# Reshaping a minibinder against a Klebsiella dehydrogenase

The starting design is an 88-residue minibinder that lays two strands against a *Klebsiella pneumoniae* protein related to the short-chain alcohol dehydrogenases.

Target sequence: MTGVDILVNNAGIYGPQDFYATDDATWDNYWQTNVMSGVRLSRGLLPAMVSKGWGRVVFISSESARNIPADMIHYGVTKTAQLSLARGLAKYVAGSGVTVNSVLPGPTISDALPKC

Starting design: QRRLLIAVTAGMSEMVKKLLAQIKAAIAIYDADDGDDEESVKALAENLPGFSFIDDNNGDDDDGNDPEAIKVFVSTMKDIIDAYDAQQ

The two are predicted to dock like this:
């Protein structure tokens, strides 16, 4: 993974599930897949981008980060968390020539994400 | 040449291809309208319905779709698309 200039964080799962039926293991699986994948890749790749003085990190979140469907709360929480992660990382690397941003696709693209 | 890594879950390569193609087409329309005015922003929004972009690098925690944020979106996506196309 050396020499990466542009990271697009697009790993994710989704699927409807009733809030009362969503067990802790499901919440953990969504967190590991949707949030921690971006944490791990950004932690691993940002230092070289900063040292080089150029880089682009983009998180593919979802419109569901803002307009959360009531039957996808576990998913929506992870998509909102991605926005906070992106903002925190952008502030962390500010002035280095590396930028961190988020894209929130509409529902048509969200239907293409694999279900858990 | 910029080296691009796209993190995906299994089976998502076609979805990524479609997403980038949709964004590329919308950016072409944005560029044809001279960019950075209300007409260009409207053209982009009409071709990416329900889509938004958050520019986290301006020191402003406001999540608006102003013309400056749209310029950042367009520039960032051009970098991604150029790298993606070069790696095909």
């Amino acid at each position: 993974m050396t020499g990466v200039d542009i990271l697009v964080n697009n790993a994710g799962i989704y699927g409807p599930q009733d809030f009362y039926a969503t067990d802790d293991a499901t919440w953990d699986n969504y967190w590991q897949t949707n949030v921690m994948s971006g944490v791990r890749l950004s932690r691993g790749l940002l230092p070289a981008m900063v040292s080089k003085g150029w880089g682009r990190v983009v998180f593919i979140s979802s419109e569901s980060a803002r307009n959360i469907p009531a039957d996808m709360i576990h998913y929506g929480v992870t998509k909102t968390a991605q926005l906070s992660l992106a903002r925190g990382l952008a502030k962390y690397v500010a002035g280095s020539g590396v930028t961190v941003n988020s894209v929130l696709p509409g529902p048509t693209i969200s239907d293409a994400l694999p279900k858990c | 040449q910029r080296r691009l890594l796209i993190a995906v879950t299994a089976g998502m390569s076609e979805m990524v291809k479609k997403l980038l193609a949709q964004i590329k087409a919308a950016i072409a329309i944005y560029d044809a309208d001279d960019g950075d005015d209300e007409e260009s922003v409207k053209a982009l929004a009409e071709n990416l319905p329900g889509f938004s972009f958050i520019d986290d690098n301006n020191g402003d925690d406001d999540d608006g779709n102003d013309p400056e944020a749209i310029k950042v979106f367009v520039s960032t996506m051009k970098d991604i698309i150029d790298a993606y196309d070069a790696q095909q």

The binder's first strand pairs with target residues 5–11 and its second with target residues 102–104. The loop after that reaches target R87, while binder helices 1 and 3 add mostly hydrophobic contacts. All structures and effects here come from comparing computer predictions, and none is measured. Replacements are always in the binder, and each step starts from the best design so far.

## R3K + I80K

Binder R3 pairs its backbone with target D5 and I6, while I80 rests on target I6, V8 and V58. What do lysines do here?

The pair is predicted to be severely damaging, and the binder has no reliable placement. A charge against that hydrophobic patch is a plausible cause, though neither replacement is tested alone.

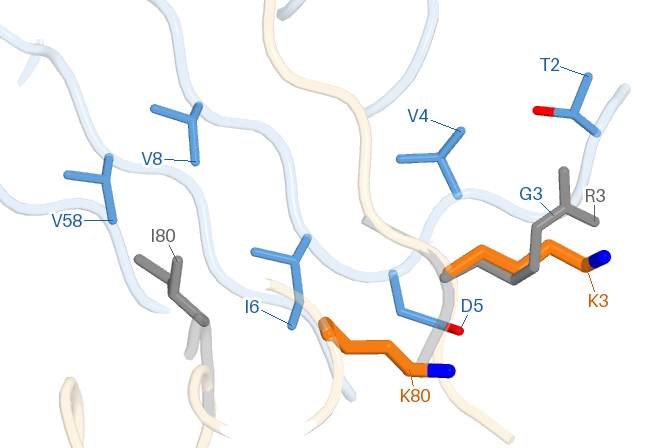
R3K + I80K near target D5, I6, V8 and V58, with old side chains gray, new ones orange and target residues blue. These views use one predicted model apiece and draw its polar contacts as dashes; the text counts only contacts that most of the models share.

## M12Q + D56H

Binder M12 touches target N10 and P114, and D56 forms a salt bridge with target R87. How does the design fare without them?

It is predicted to bind better and becomes the best design so far. Q12 makes no lasting contact, but H56 nestles among target A86, R87, V100 and N101 and hydrogen-bonds to S102. That broader fit may outweigh the lost salt bridge, although Q12 could contribute.

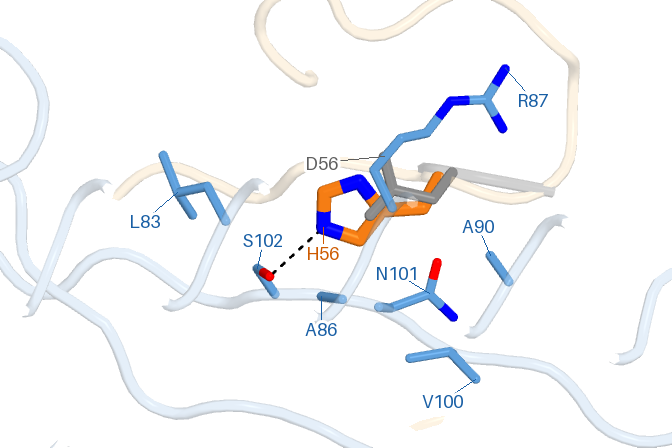
D56H with target A86, R87, V100, N101 and S102.

## L5Q + L48A

Binder L5 lies against target V4 and L7, while L48 has no regular partner. Can both leucines go?

The variant underperforms badly in silico and is dropped. The first strand slips by two residues, with Q5 taking the backbone bonds that R3 made to target D5 and I6. Leucine's hydrophobic contacts probably help hold the strand in register.

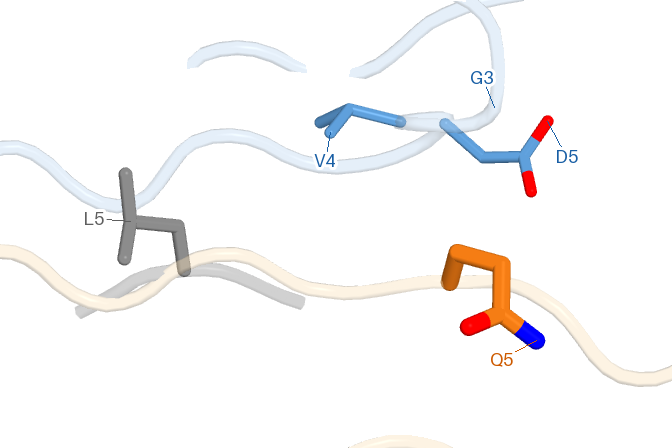
L5Q near target G3, V4 and D5, with the old binder laid onto the new pose.

## M15F + G50P

Binder M15 touches target L113, and G50 pairs its backbone with target G106. What follows from adding two rings?

Predicted binding is worse. F15 also reaches target N10, I60 and I109, and P50 keeps the backbone pairing, but binder F73 leaves target V103. The added bulk or stiffness may disturb the fit nearby.

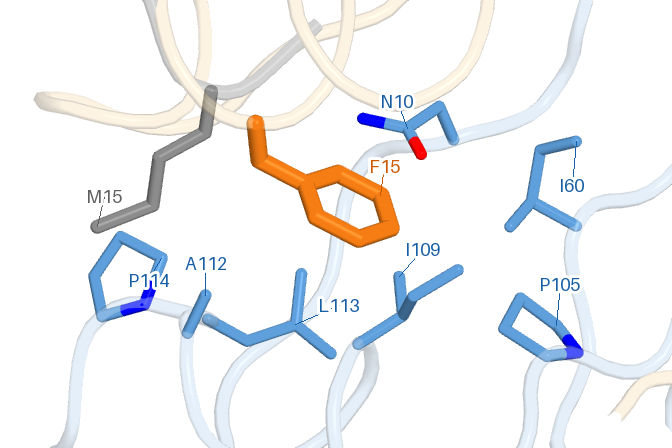
M15F among target N10, I60, I109 and L113.

## R2Q + D55T

Binder R2 leans on target D5, I6 and W54, while D55 only grazes target N101. Do their charges matter?

The replacements are predicted to be tolerated, without displacing the best design so far. Q2 still meets target I6 and W54, and T55 remains marginal, so neither charge seems essential.

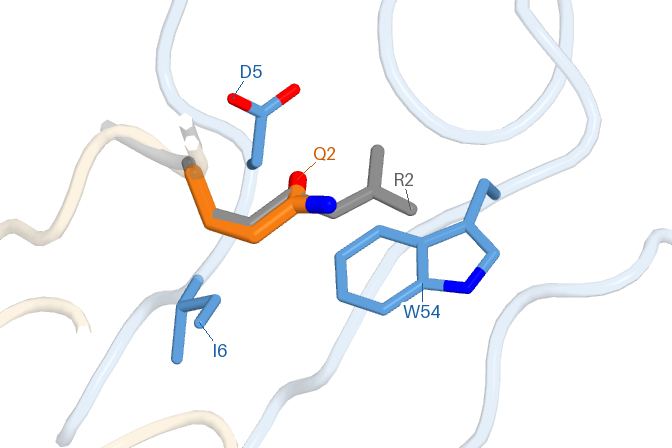
R2Q beside target D5, I6 and W54.

## R3N + A7Q

Binder R3 touches target T2 and G3 besides pairing with the strand, and A7 makes backbone bonds to target V8, N10 and A11. How do two amides fare?

They underperform in silico. Both keep the pairing, and Q7 adds contact with target L41 and a hydrogen bond to S37, while binder T9 loses contact with target G12. Glutamine may crowd a site that suits alanine, but N3 could share the blame.

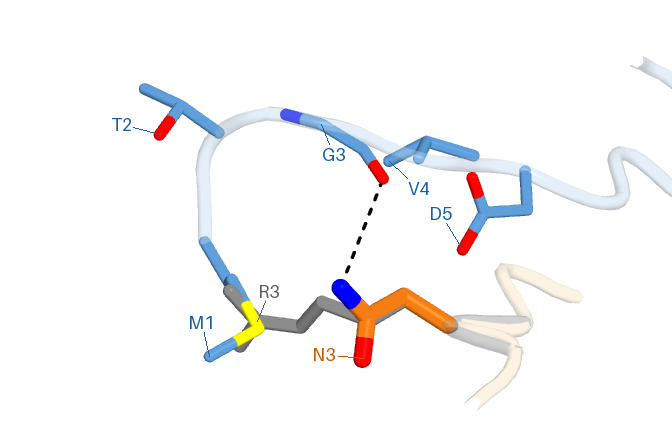
R3N with target T2, G3, V4 and D5.

## T9N + D61W

Binder T9 sits against target A11 and G12, and D61 now just brushes target R87. What do asparagine and tryptophan bring?

Predicted binding is essentially unchanged, and neither is kept. N9 hydrogen-bonds to the backbone of target G12, and W61 finds target L83. These new contacts bring no evident net gain.

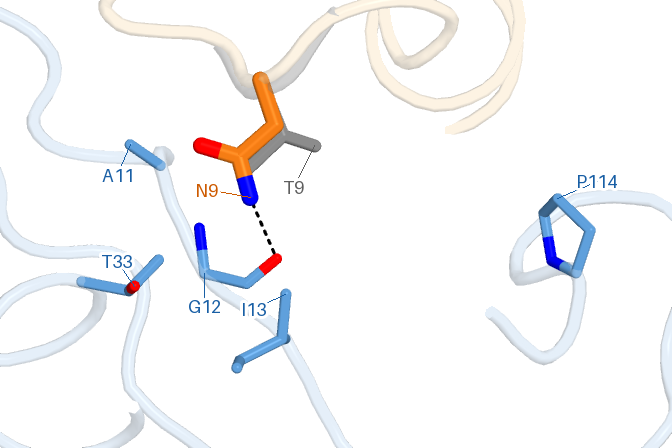
T9N near target A11 and G12.

## L5A + H56S

Binder L5 covers target V4 and L7, and H56 fills the space between target R87 and S102. What happens when both shrink?

The pair is predicted to be damaging. A5 loses target L7, while S56 keeps backbone bonds but gives up target A86, V100 and S102. Either loss of buried surface could explain the decline.

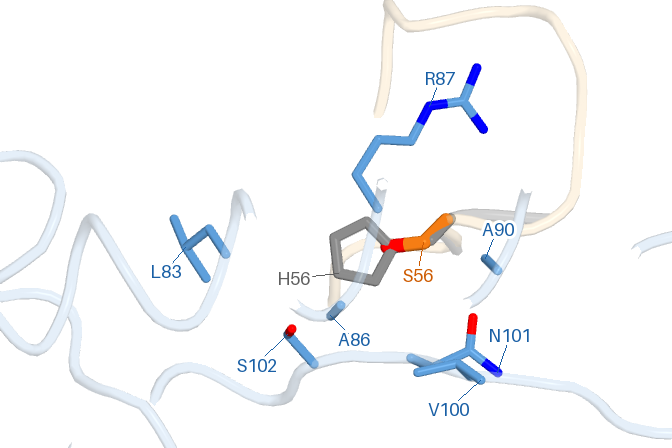
H56S facing target A86, R87, V100 and S102.

## V8S + S52R

Binder V8 hardly reaches target N10 and A11, while S52 pairs its backbone with target L104, near target R66. What is the effect of serine and arginine?

This variant outperforms in silico and becomes the best design so far. S8 hydrogen-bonds to target N10, and R52 keeps the pairing while lying against target R66. The new bond and added contact may offset the repulsion between the arginines, but the credit cannot be divided.

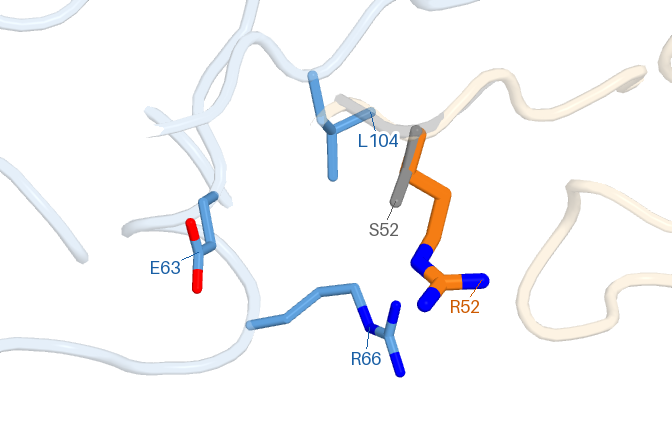
S52R with target E63, R66 and L104.

## L5Y + D63E

Binder L5 contacts target M1, V4 and L7, and D63 forms a salt bridge with target R66. Is there room for larger side chains?

The pair is predicted to be tolerated, with no gain to carry forward. Y5 rests on target V4 and L41, and E63 retains the salt bridge. Each apparently preserves the chemistry its site needs.

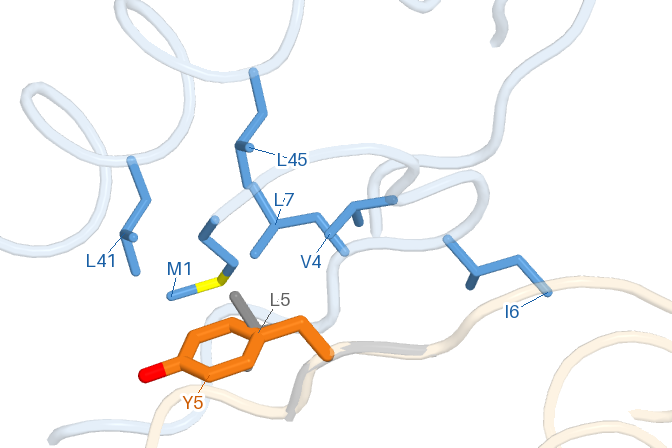
L5Y among target V4, L7 and L41.

## L5Y + I6V

The same replacement of binder L5 now comes with a trim of I6, which touches target V8. Does this partner change the answer?

The variant again performs about level in silico and is set aside. Y5 meets target V4 and L41 as before, and V6 still reaches target V8. Valine, branched and well suited to strands, seems large enough here.

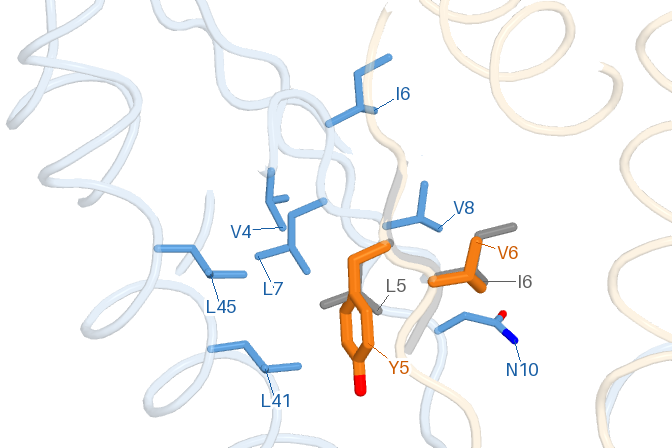
L5Y + I6V along target V4, V8 and L41.

## A7D + F51V

Binder A7 bonds through its backbone to target V8, N10 and A11, while F51 now skims target residues 103–106. How do aspartate and valine compare?

The design is predicted to bind worse. D7 meets target L41 and V51 meets target I109, while binder F53 and F73 both lose target V103. A charge beside leucine is probably costly, and the smaller residue at 51 may unsettle its neighbours.

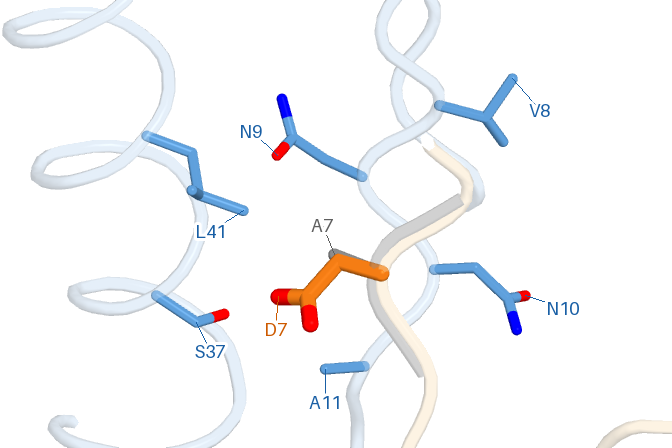
A7D near target V8, N10, A11 and L41.

## R2S + M15H

Binder R2 spans target D5, I6 and W54, and M15 touches target I109 and L113. Are these long side chains needed?

Their replacement is predicted to be neutral and is not retained. S2 keeps only target I6, and H15 shifts to target A112, suggesting that both positions are peripheral.

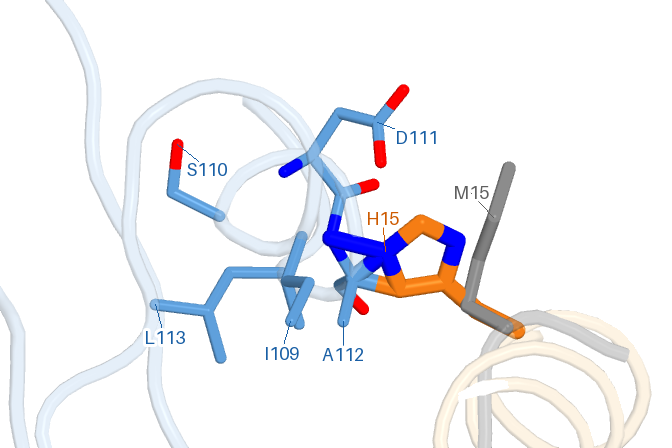
M15H beside target I109, A112 and L113.

## L5V + F53V

Binder L5 sits on target M1, V4 and L7, and F53 covers target N101 and V103. Can valine serve in both strands?

Predicted binding is far worse. V5 keeps target V4 and L7, but V53 scarcely reaches the target, and the salt bridge from binder D79 to target R56 disappears. Losing the aromatic ring looks the likelier cause, though the shorter residue at 5 may add to it.

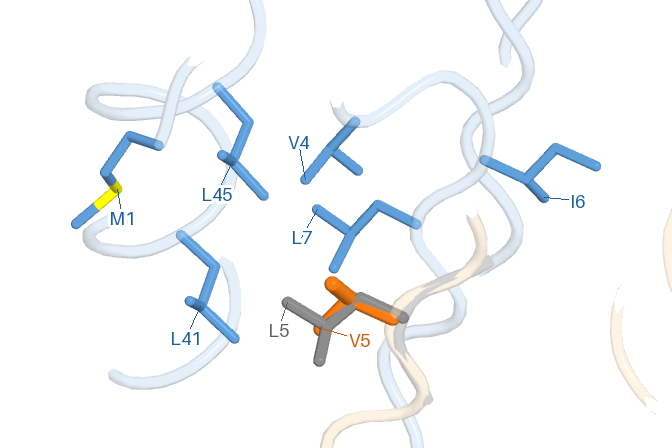
L5V with target M1, V4 and L7.

## T9S + M15V

Binder T9 touches target A11 and hydrogen-bonds to the backbone of target G12, while M15 meets target I109 and L113. What does trimming them do?

It is predicted to be tolerated, and the best design so far stands. S9 keeps the hydrogen bond and V15 touches target A112. A small polar group seems sufficient at position 9.

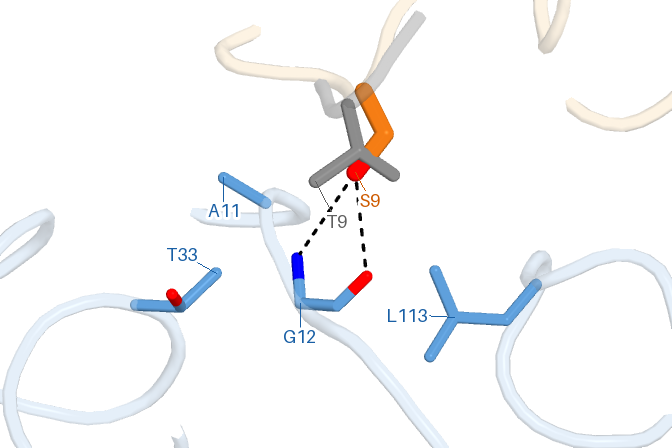
T9S next to target A11 and G12.

## L4D + Q12M

Binder L4 rests on target I6, and Q12 now touches target L113. What if aspartate goes in and the original methionine returns?

The variant underperforms in silico. M12 touches target G12, and the first strand slides by one residue, leaving D4 near the like charge of target D5. Aspartate is probably a poor substitute against target I6, though the reversion may also cost something.

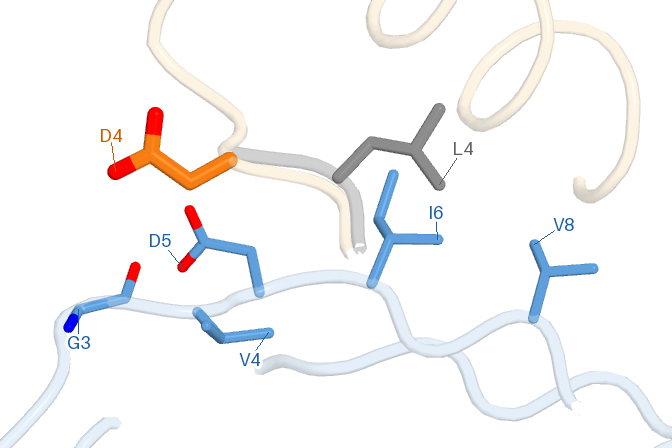
L4D near target D5, I6 and V8.

## Q22H + F51Y

Binder Q22 has no persistent contact, and F51 only brushes target residues 103–106. How do histidine and tyrosine fare?

The pair is predicted to be damaging. H22 reaches target I109, and Y51 settles against target V103, P105 and I109. These added contacts do not explain the decline.

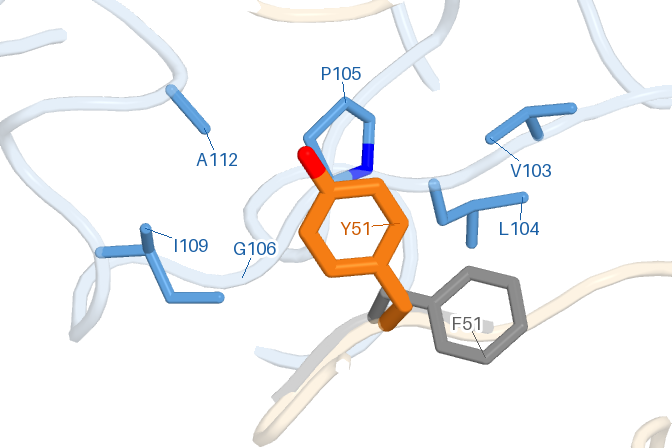
F51Y with target V103, P105 and I109.

## R3H + H56L

Binder R3 touches target G3 and pairs with D5 and I6, while H56 hydrogen-bonds to target S102. What comes of histidine at 3 and leucine at 56?

The result is predicted to bind worse. H3 preserves the pairing, but L56 loses target V100 and S102, and binder N57 loses its bond to target N101. As with serine, this suggests that the site benefits from histidine's combination of bulk and polarity.

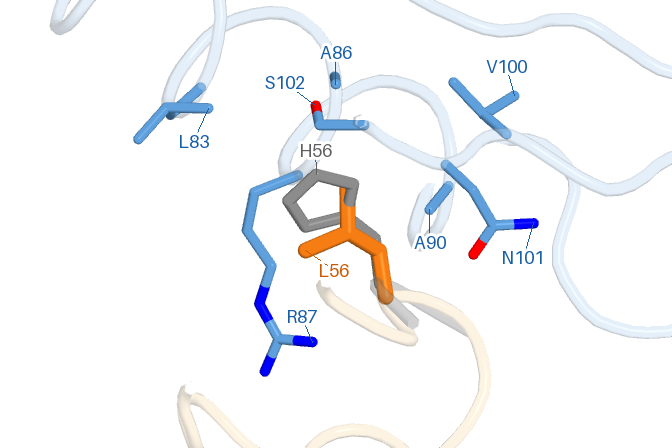
H56L facing target A86, R87, N101 and S102.

## I6A + D63L

Binder I6 contacts target V8, and D63 forms a salt bridge with target R66. Can alanine and leucine stand in?

They underperform in silico. A6 hardly reaches target V8, L63 has no stable partner, and binder F53 and F73 lose target V103. Valine and glutamate preserved the original contacts and were tolerated, so either lost interaction may matter.

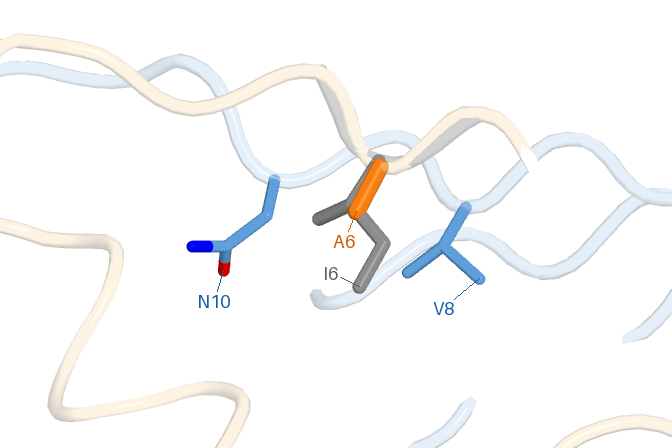
I6A near target V8 and N10.

## The resulting design

The best design overall carries V8S + M12Q + S52R + D56H. It is predicted to bind far better than the start, with a confidently modelled interface.

Final design: QRRLLIASTAGQSEMVKKLLAQIKAAIAIYDADDGDDEESVKALAENLPGFRFIDHNNGDDDDGNDPEAIKVFVSTMKDIIDAYDAQQ

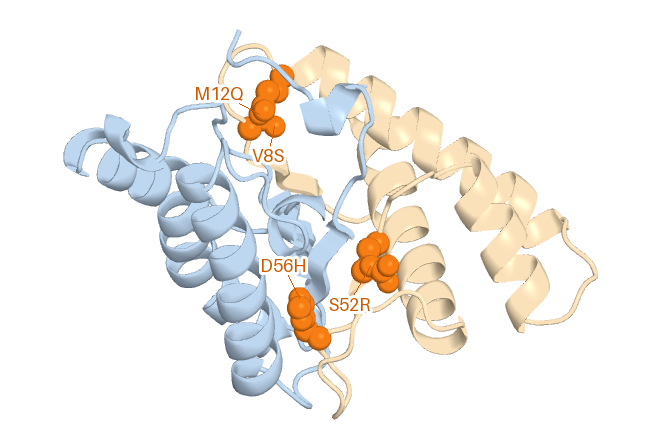
The final complex, with the target pale blue, the binder pale orange and the side chains that differ from the start as orange spheres.

## What this target wants

The predictions favor two paired strands with hydrophobic support, although every position is judged from replacements made in pairs. The binder's first strand does best with leucine at 4, leucine or tyrosine at 5, isoleucine or valine at 6 and alanine at 7. Elsewhere they favor binder F53 over target V103, I80 against target I6, V8 and V58, H56 between target R87 and S102, and an acid at 63 facing target R66. Binder S8 and R52 are favored together, and Q12 alongside H56.

Binder positions 2, 9, 55 and 61 appear forgiving, as does 15 for histidine or valine. Binder R3 and F51 are safest left alone, since every pair that changes them underperforms. The predictions argue against putting charges on the hydrophobic patches, shrinking the main hydrophobic side chains, making positions 4 or 5 strongly polar, and assuming that more contacts mean a better design.